Interviewer: The target is a DUF1330 domain-containing protein from Alphaproteobacteria.

Target sequence: MRRMMAEFVDPARDALAAFRELPDDRPIMMLNLIRYRPRAVYPAAHPLIGEEISGKDAYGRYRREAAAPFERAGGEQIWAGAPDLTVIGPRDENWDLAFIARYPTGAAFIAMLKDPDYQAAVVHRQAGVADSRLIRCGEPGR

Starting nanobody, numbered sequentially like the target: QVQLVESGGGLVQPGRSLRLSCAASGYPVRNYAMAWYRQAPGKQRELVASIDPFDFIKYADSVKGRFTISRDNGKNTVYLQMNSLKPEDTAVYYCNVRLHNYWGQGTQVTVSS

Predicted starting complex, target first:
Amino acid sequence: MRRMMAEFVDPARDALAAFRELPDDRPIMMLNLIRYRPRAVYPAAHPLIGEEISGKDAYGRYRREAAAPFERAGGEQIWAGAPDLTVIGPRDENWDLAFIARYPTGAAFIAMLKDPDYQAAVVHRQAGVADSRLIRCGEPGR
Amino acid sequence: QVQLVESGGGLVQPGRSLRLSCAASGYPVRNYAMAWYRQAPGKQRELVASIDPFDFIKYADSVKGRFTISRDNGKNTVYLQMNSLKPEDTAVYYCNVRLHNYWGQGTQVTVSS
Repeated sequence: MRRMMAEFVDPARDALAAFRELPDDRPIMMLNLIRYRPRAVYPAAHPLIGEEISGKDAYGRYRREAAAPFERAGGEQIWAGAPDLTVIGPRDENWDLAFIARYPTGAAFIAMLKDPDYQAAVVHRQAGVADSRLIRCGEPGR
Repeated sequence: QVQLVESGGGLVQPGRSLRLSCAASGYPVRNYAMAWYRQAPGKQRELVASIDPFDFIKYADSVKGRFTISRDNGKNTVYLQMNSLKPEDTAVYYCNVRLHNYWGQGTQVTVSS
């Protein structure tokens, strides 16, 4: 178990504000690192409260439920890998999933976040993810 | 270095089936979004089907319900099962690794009486 530190699951409001101010005239790549909870944690009022669901399985449910809004946004999951080892970084920092999603624009990503079907799905991500990174990448060369 | 080898094309009558194979080397197909495209003479290359690392699949409207993309990670191979073939499906079919935009040589599919 990692040391208790700040855990990053949802986008920060100030990060989304900065995101909207970035250039939006070309596709973006969203780099993802995910660490699952051992056991999913749903809100008390959610129908799945008390179910024995792994964090990985909850994330799988999120991915299935978010597929339609992701597709409508023009998203593509172009690469994925299972992190084996952090070669450079904190010794106690481990990830379970790495992937890159491409969106045609930053606005397309924002539209996905606002999509009601996505908003219905995101509770499964919140339940399944212990920590994550979501990093917007443009073209290299700065 | 990526190498993609398409096979399974041929001449068939309308209504028949073919199964295309794309054998990949240099990259595990498991990790990448993979796609089938086709190009008929005088037309632009168009997406037919894609499968991503999480088994999310997309189809062109013109083939939905007739074509099925699949993947065998053990053989490092992507397949396109083409049922109920029509003359308008006649094209060279190409396998593509979405991230690198690398293409195989293609395999000809001809549907005619």

Designer: Every structure here, and every gain, loss or tie, is computed rather than measured.

Interviewer: Does Asp52Ser + Phe54Lys + Arg98Asn reduce the binder's predicted affinity?

Designer: Yes, sharply, and no reliable complex emerges. In the starting binder, CDR2's Asp52 hydrogen-bonds to target Gln77, and Phe54 nestles among target Arg63, Gln77, Ala80, Leu97 and Phe99. CDR3's Arg98 forms a salt bridge with target Glu76. Lysine probably suits that partly oily pocket poorly, and asparagine lacks arginine's charge.

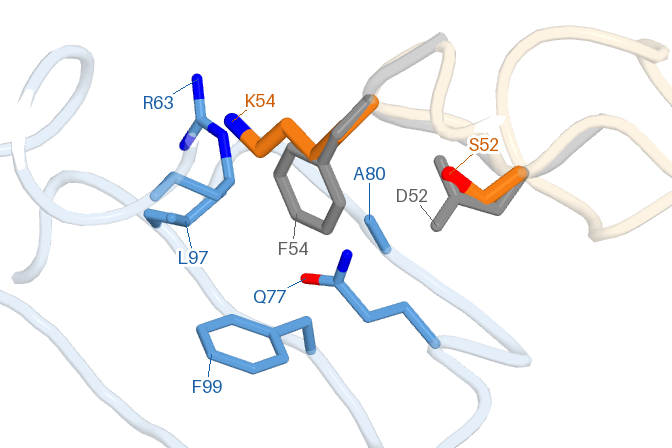
Phe54Lys and Asp52Ser overlaid on the earlier pose near target Arg63, Gln77 and Phe99, with old side chains gray, new ones orange and target residues blue. Each close-up shows one of several predicted models, with close polar atoms joined by dashes; the text follows the consensus of the predictions, so the two can differ.

Interviewer: What would you expect from Tyr32Lys + Asp52Glu + Leu99Gly?

Designer: Much weaker binding, with no convincing pose. CDR1's Tyr32 rests on target Trp79, and CDR3's Leu99 covers target Ile78 and Trp79. Lysine and glycine presumably strip hydrophobic cover from this strand, though the longer acid at 52 could also contribute.

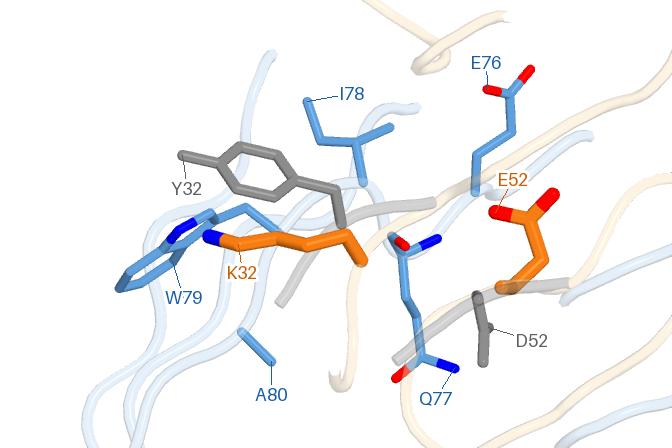
Tyr32Lys and Asp52Glu overlaid on the earlier pose along target Glu76 to Ala80.

Interviewer: Tyr32Arg + Pro53Leu + Lys58Val: good idea or bad for binding?

Designer: Bad; predicted binding plummets and the pose is uncertain. Position 32 again trades a ring for a charge. Leucine replaces the rigid proline against target Trp79 and Ala80, and valine cannot make Lys58's hydrogen bond to the backbone of target Gly75.

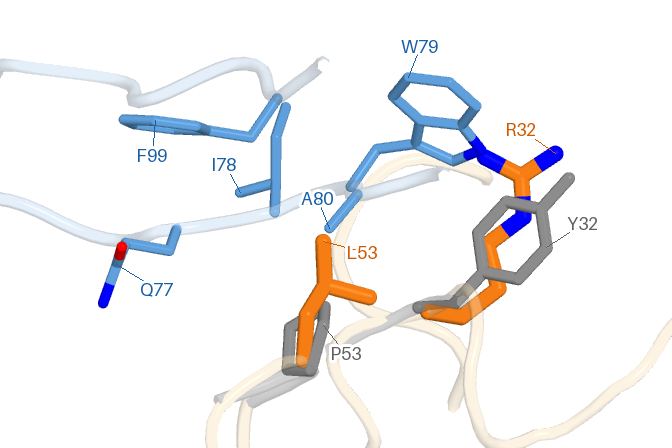
Pro53Leu and Tyr32Arg overlaid on the earlier pose near target Trp79 and Ala80.

Interviewer: Does Arg30Gly lower affinity?

Designer: Yes, the prediction is weaker. Neither residue at this CDR1 position steadily touches the target, yet binder Asp52 loses its hydrogen bond to target Gln77. Any effect is probably indirect, perhaps through loop flexibility.

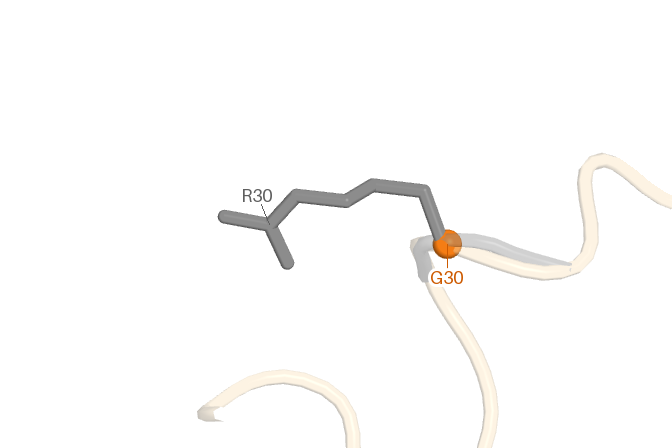
Arg30Gly, with no target residue near enough to draw.

Interviewer: What should we expect from Arg98Lys?

Designer: Stronger binding, probably, so this becomes the incumbent. Lysine keeps the salt bridge to target Glu76 but sits near the similarly charged target Arg102. The contacts don't explain the gain.

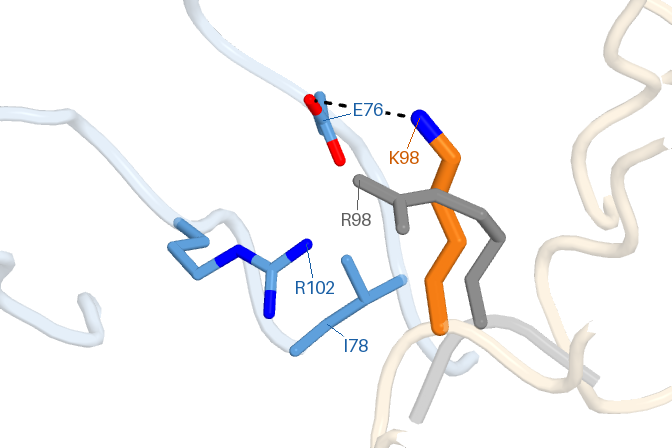
Arg98Lys beside target Glu76, Ile78 and Arg102.

Interviewer: Is Tyr32Arg + Phe54Ile + Phe56Tyr a good idea?

Designer: No, modelled binding falls steeply, without a trustworthy pose. The binder loses its rings against target Trp79 and in the Leu97 pocket, which may outweigh adding a hydroxyl to Phe56, now lying against target Arg63.

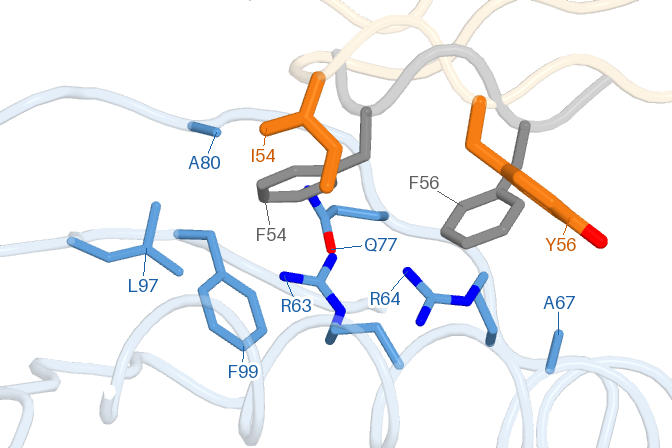
Phe54Ile and Phe56Tyr near target Arg63, Ala67, Leu97 and Phe99.

Interviewer: Does Ala33Leu + Asp52Thr + Phe56Leu + Leu99Ile cost affinity?

Designer: Yes, it is predicted to. Leu33 keeps alanine's backbone hydrogen bond with target Ile78 and also reaches target Glu76. Thr52 still bonds to target Gln77, and Ile99 still meets target Ile78. Leu56 leaves target Arg63 and only grazes Gln77. With so much preserved, the cause is unclear.

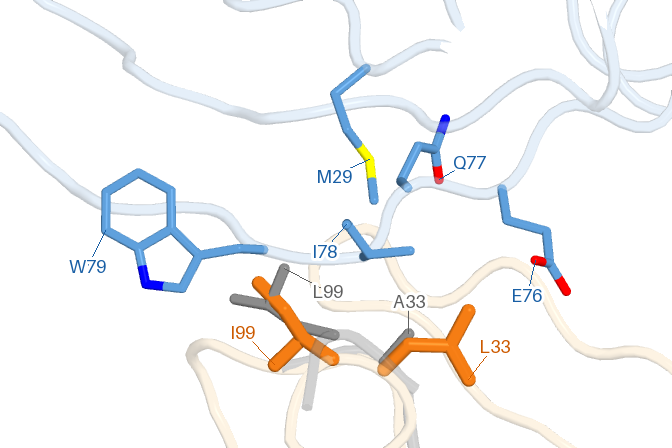
Ala33Leu and Leu99Ile along target Glu76 to Trp79.

Interviewer: What would Tyr32Met + Asp52Glu + Leu99Ile do?

Designer: Expect weaker binding. Met32 gives up target Trp79 and just brushes Ile78, although binder Tyr27 and Ile99 pick up that tryptophan. Glu52 bonds to the backbone of target Gln77 but approaches target Glu76. Repulsion between those acids and the missing ring are plausible costs.

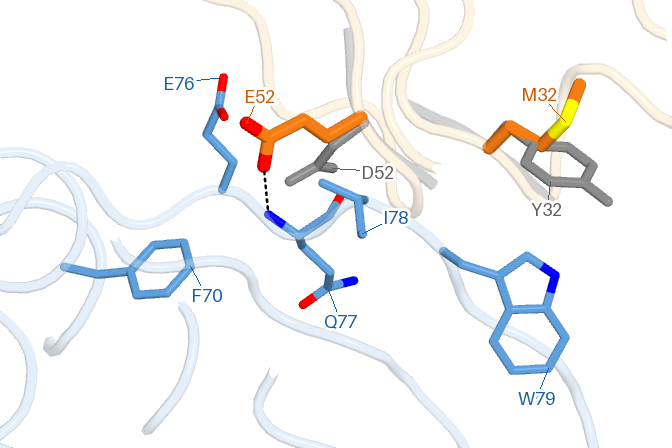
Asp52Glu and Tyr32Met along target Glu76 to Trp79.

Interviewer: Asp52Tyr + Pro53Trp + Phe54Trp: good or bad?

Designer: Bad; computed binding collapses, leaving no dependable pose. The original residues already fit against target Gln77, Trp79 and Ala80, so enlarging all of them probably overcrowds CDR2.

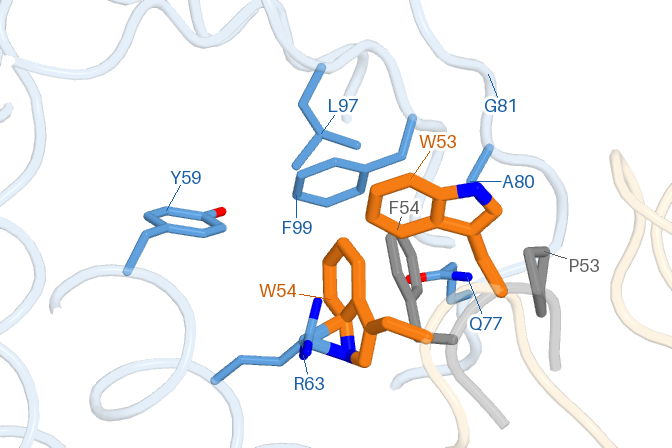
Phe54Trp and Pro53Trp near target Arg63, Gln77, Ala80 and Phe99.

Interviewer: Does Tyr32Phe + Phe56Gly + Leu99Phe reduce affinity?

Designer: No, it raises predicted affinity, and all three mutations enter the incumbent. Phe32 stays on target Trp79, while Gly56 relinquishes target Arg63. The binder's new Phe99 spreads beyond target Ile78 to Glu76 and Arg102. Binder Lys58 gains a salt bridge to Glu76, Pro53 packs more widely, and Asp52 loses its hydrogen bond. The broader ring at 99 may help, but this round doesn't isolate it.

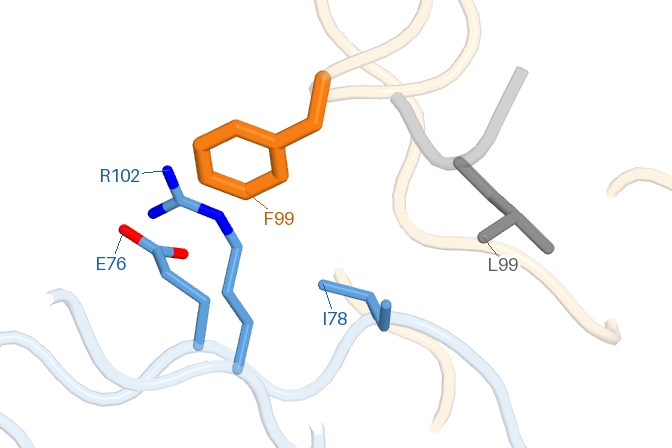
Leu99Phe near target Glu76, Ile78 and Arg102, with the old binder overlaid on the new pose.

Interviewer: What do you expect from Asn31Tyr + Phe32Asn + Phe54Thr + Phe99Asp?

Designer: Far weaker binding, likely, and no credible pose. Smaller polar residues replace the binder's main rings, and Asp99 would bring negative charge toward target Glu76. Tyrosine also replaces Asn31, which hydrogen-bonds to the backbone of target Ala80.

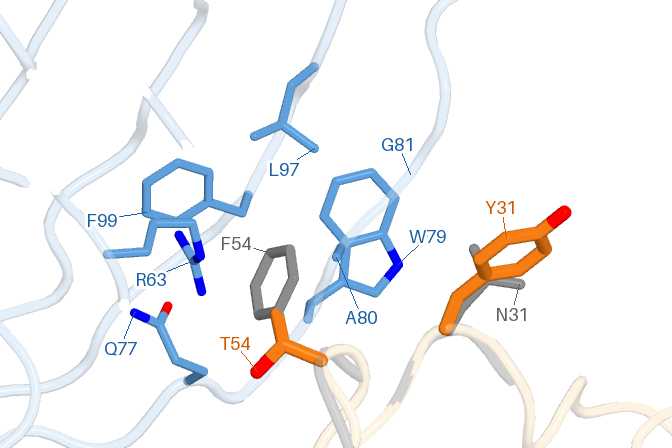
Asn31Tyr and Phe54Thr overlaid on the earlier pose near target Trp79, Ala80 and Leu97.

Interviewer: Is Phe99Tyr in the binder a good idea or a bad one?

Designer: Neither, really. Predicted binding holds about steady, so the incumbent stays. The ring keeps its packing and the hydroxyl adds hydrogen bonds to target Glu76 and Arg102, but binder Lys58 loses its salt bridge. These may offset each other.

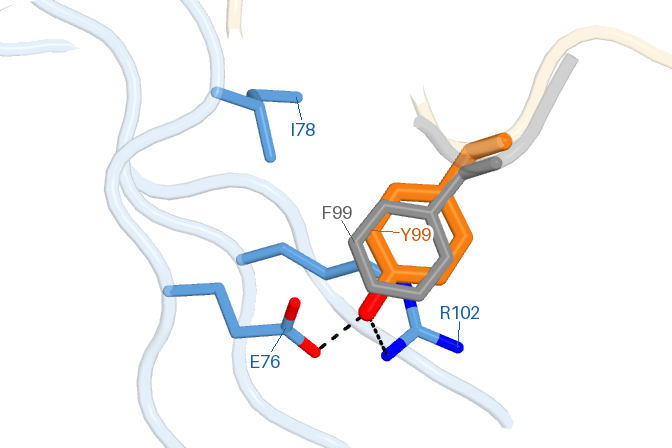
Phe99Tyr beside target Glu76, Ile78 and Arg102.

Interviewer: Does Asn31Asp + Phe32Leu + Asp52Thr + Lys98Tyr weaken binding?

Designer: Yes, greatly in the prediction, and the pose is unresolved. Tyr98 cannot form the salt bridge with target Glu76, and Leu32 offers target Trp79 no ring. Asp31, unlike asparagine, has no side-chain donor for the backbone of target Ala80. Any of these could matter.

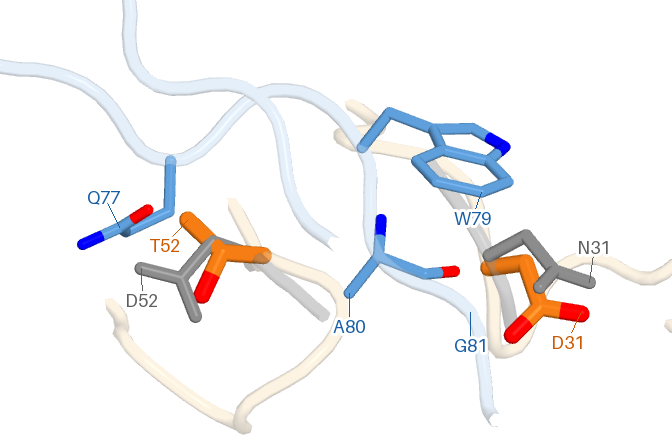
Asn31Asp and Asp52Thr overlaid on the earlier pose near target Gln77, Trp79 and Ala80.

Interviewer: What would you expect from Arg30Gly + Phe32Tyr + Ala33Leu + Phe99Tyr?

Designer: Stronger binding, probably, making this the incumbent. Gly30 has no steady contact, and Tyr32 stays on target Trp79. Leu33 adds packing on target Glu76, as does binder Lys98, while Tyr99 bonds to Glu76 and Arg102. Binder Lys58's salt bridge goes. Enclosing Glu76 more closely may help. Earlier, Arg30Gly alone lost and Phe99Tyr alone tied, so context may matter too.

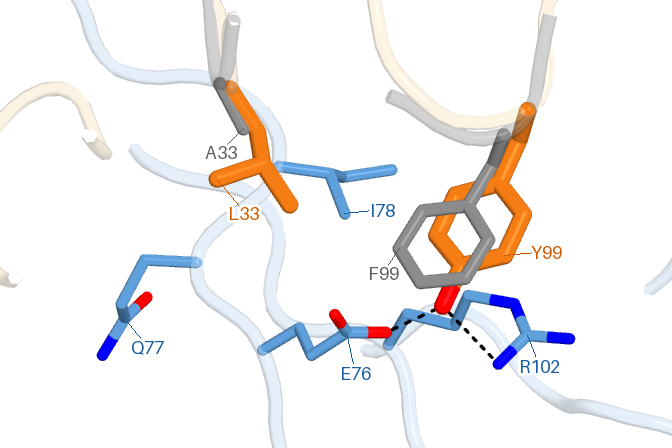
Phe99Tyr and Ala33Leu near target Glu76, Ile78 and Arg102.

Interviewer: Asn31Ser + Tyr32Phe + Asp52Thr + Phe54Trp: good idea or bad?

Designer: Bad; predicted binding drops a long way. Ser31, Phe32 and Trp54 keep their predecessors' partners, but Thr52 hardly reaches target Gln77, and binder Pro53 loses it. Tryptophan might nudge CDR2 outward, though the contacts hardly explain so large a fall.

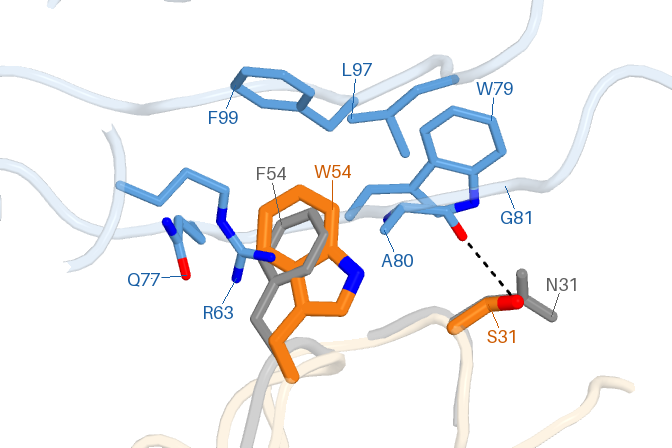
Phe54Trp and Asn31Ser near target Arg63, Trp79, Ala80 and Phe99.

Interviewer: Does Asp52Tyr alone reduce affinity?

Designer: Yes, predicted affinity falls. Tyrosine leaves target Gln77 to pack against and hydrogen-bond with target Glu76. Binder Asn31 gains contact with target Trp79, but Pro53 loses target Gln77 and Phe54 loses target Phe99. The bulk seems to unsettle its CDR2 neighbours.

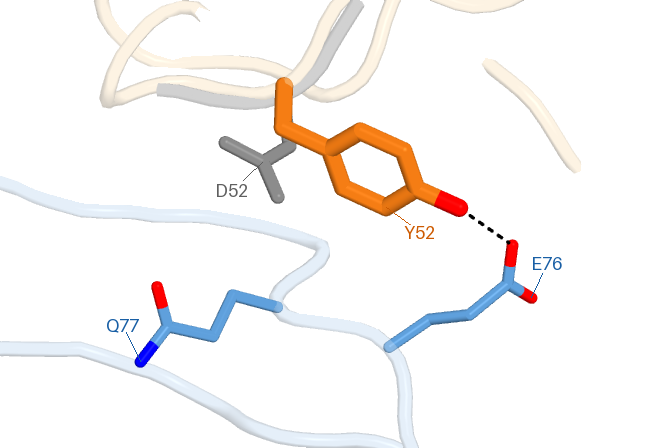
Asp52Tyr beside target Glu76 and Gln77.

Interviewer: Which design comes out best?

Designer: The incumbent from round fourteen, carrying Arg30Gly + Ala33Leu + Phe56Gly + Arg98Lys + Leu99Tyr. It has a confidently modelled interface and is predicted to bind far better than the starting nanobody.

Its sequence: QVQLVESGGGLVQPGRSLRLSCAASGYPVGNYLMAWYRQAPGKQRELVASIDPFDGIKYADSVKGRFTISRDNGKNTVYLQMNSLKPEDTAVYYCNVKYHNYWGQGTQVTVSS

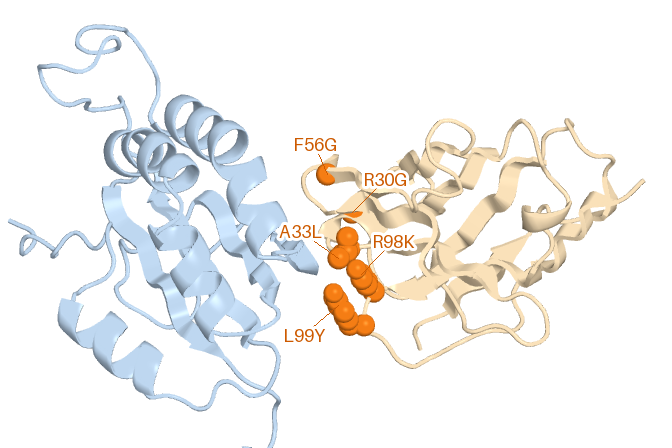
The final complex, with the target pale blue, the binder pale orange and side chains differing from the start as orange spheres.

Interviewer: What does this target want from a binder?

Designer: The predictions favor gripping the target strand from Glu76 to Ala80, with backbone hydrogen bonds from binder positions 31 and 33. They favor tyrosine or phenylalanine at 32 against target Trp79, and at 99 across target Glu76, Ile78 and Arg102. Target Glu76 pairs well with lysine at 98, with room for leucine at 33 alongside.

In CDR2, they favor keeping Asp52 and Pro53 against the strand and Phe54 in the pocket by target Leu97 and Phe99, while the ring at 56 appears dispensable. They disfavor crowding that loop, removing the positive charge at 98, or replacing the rings at 32, 54 and 99 with small or charged residues. Most of those warnings come from combined mutations, so blame for any single one remains uncertain.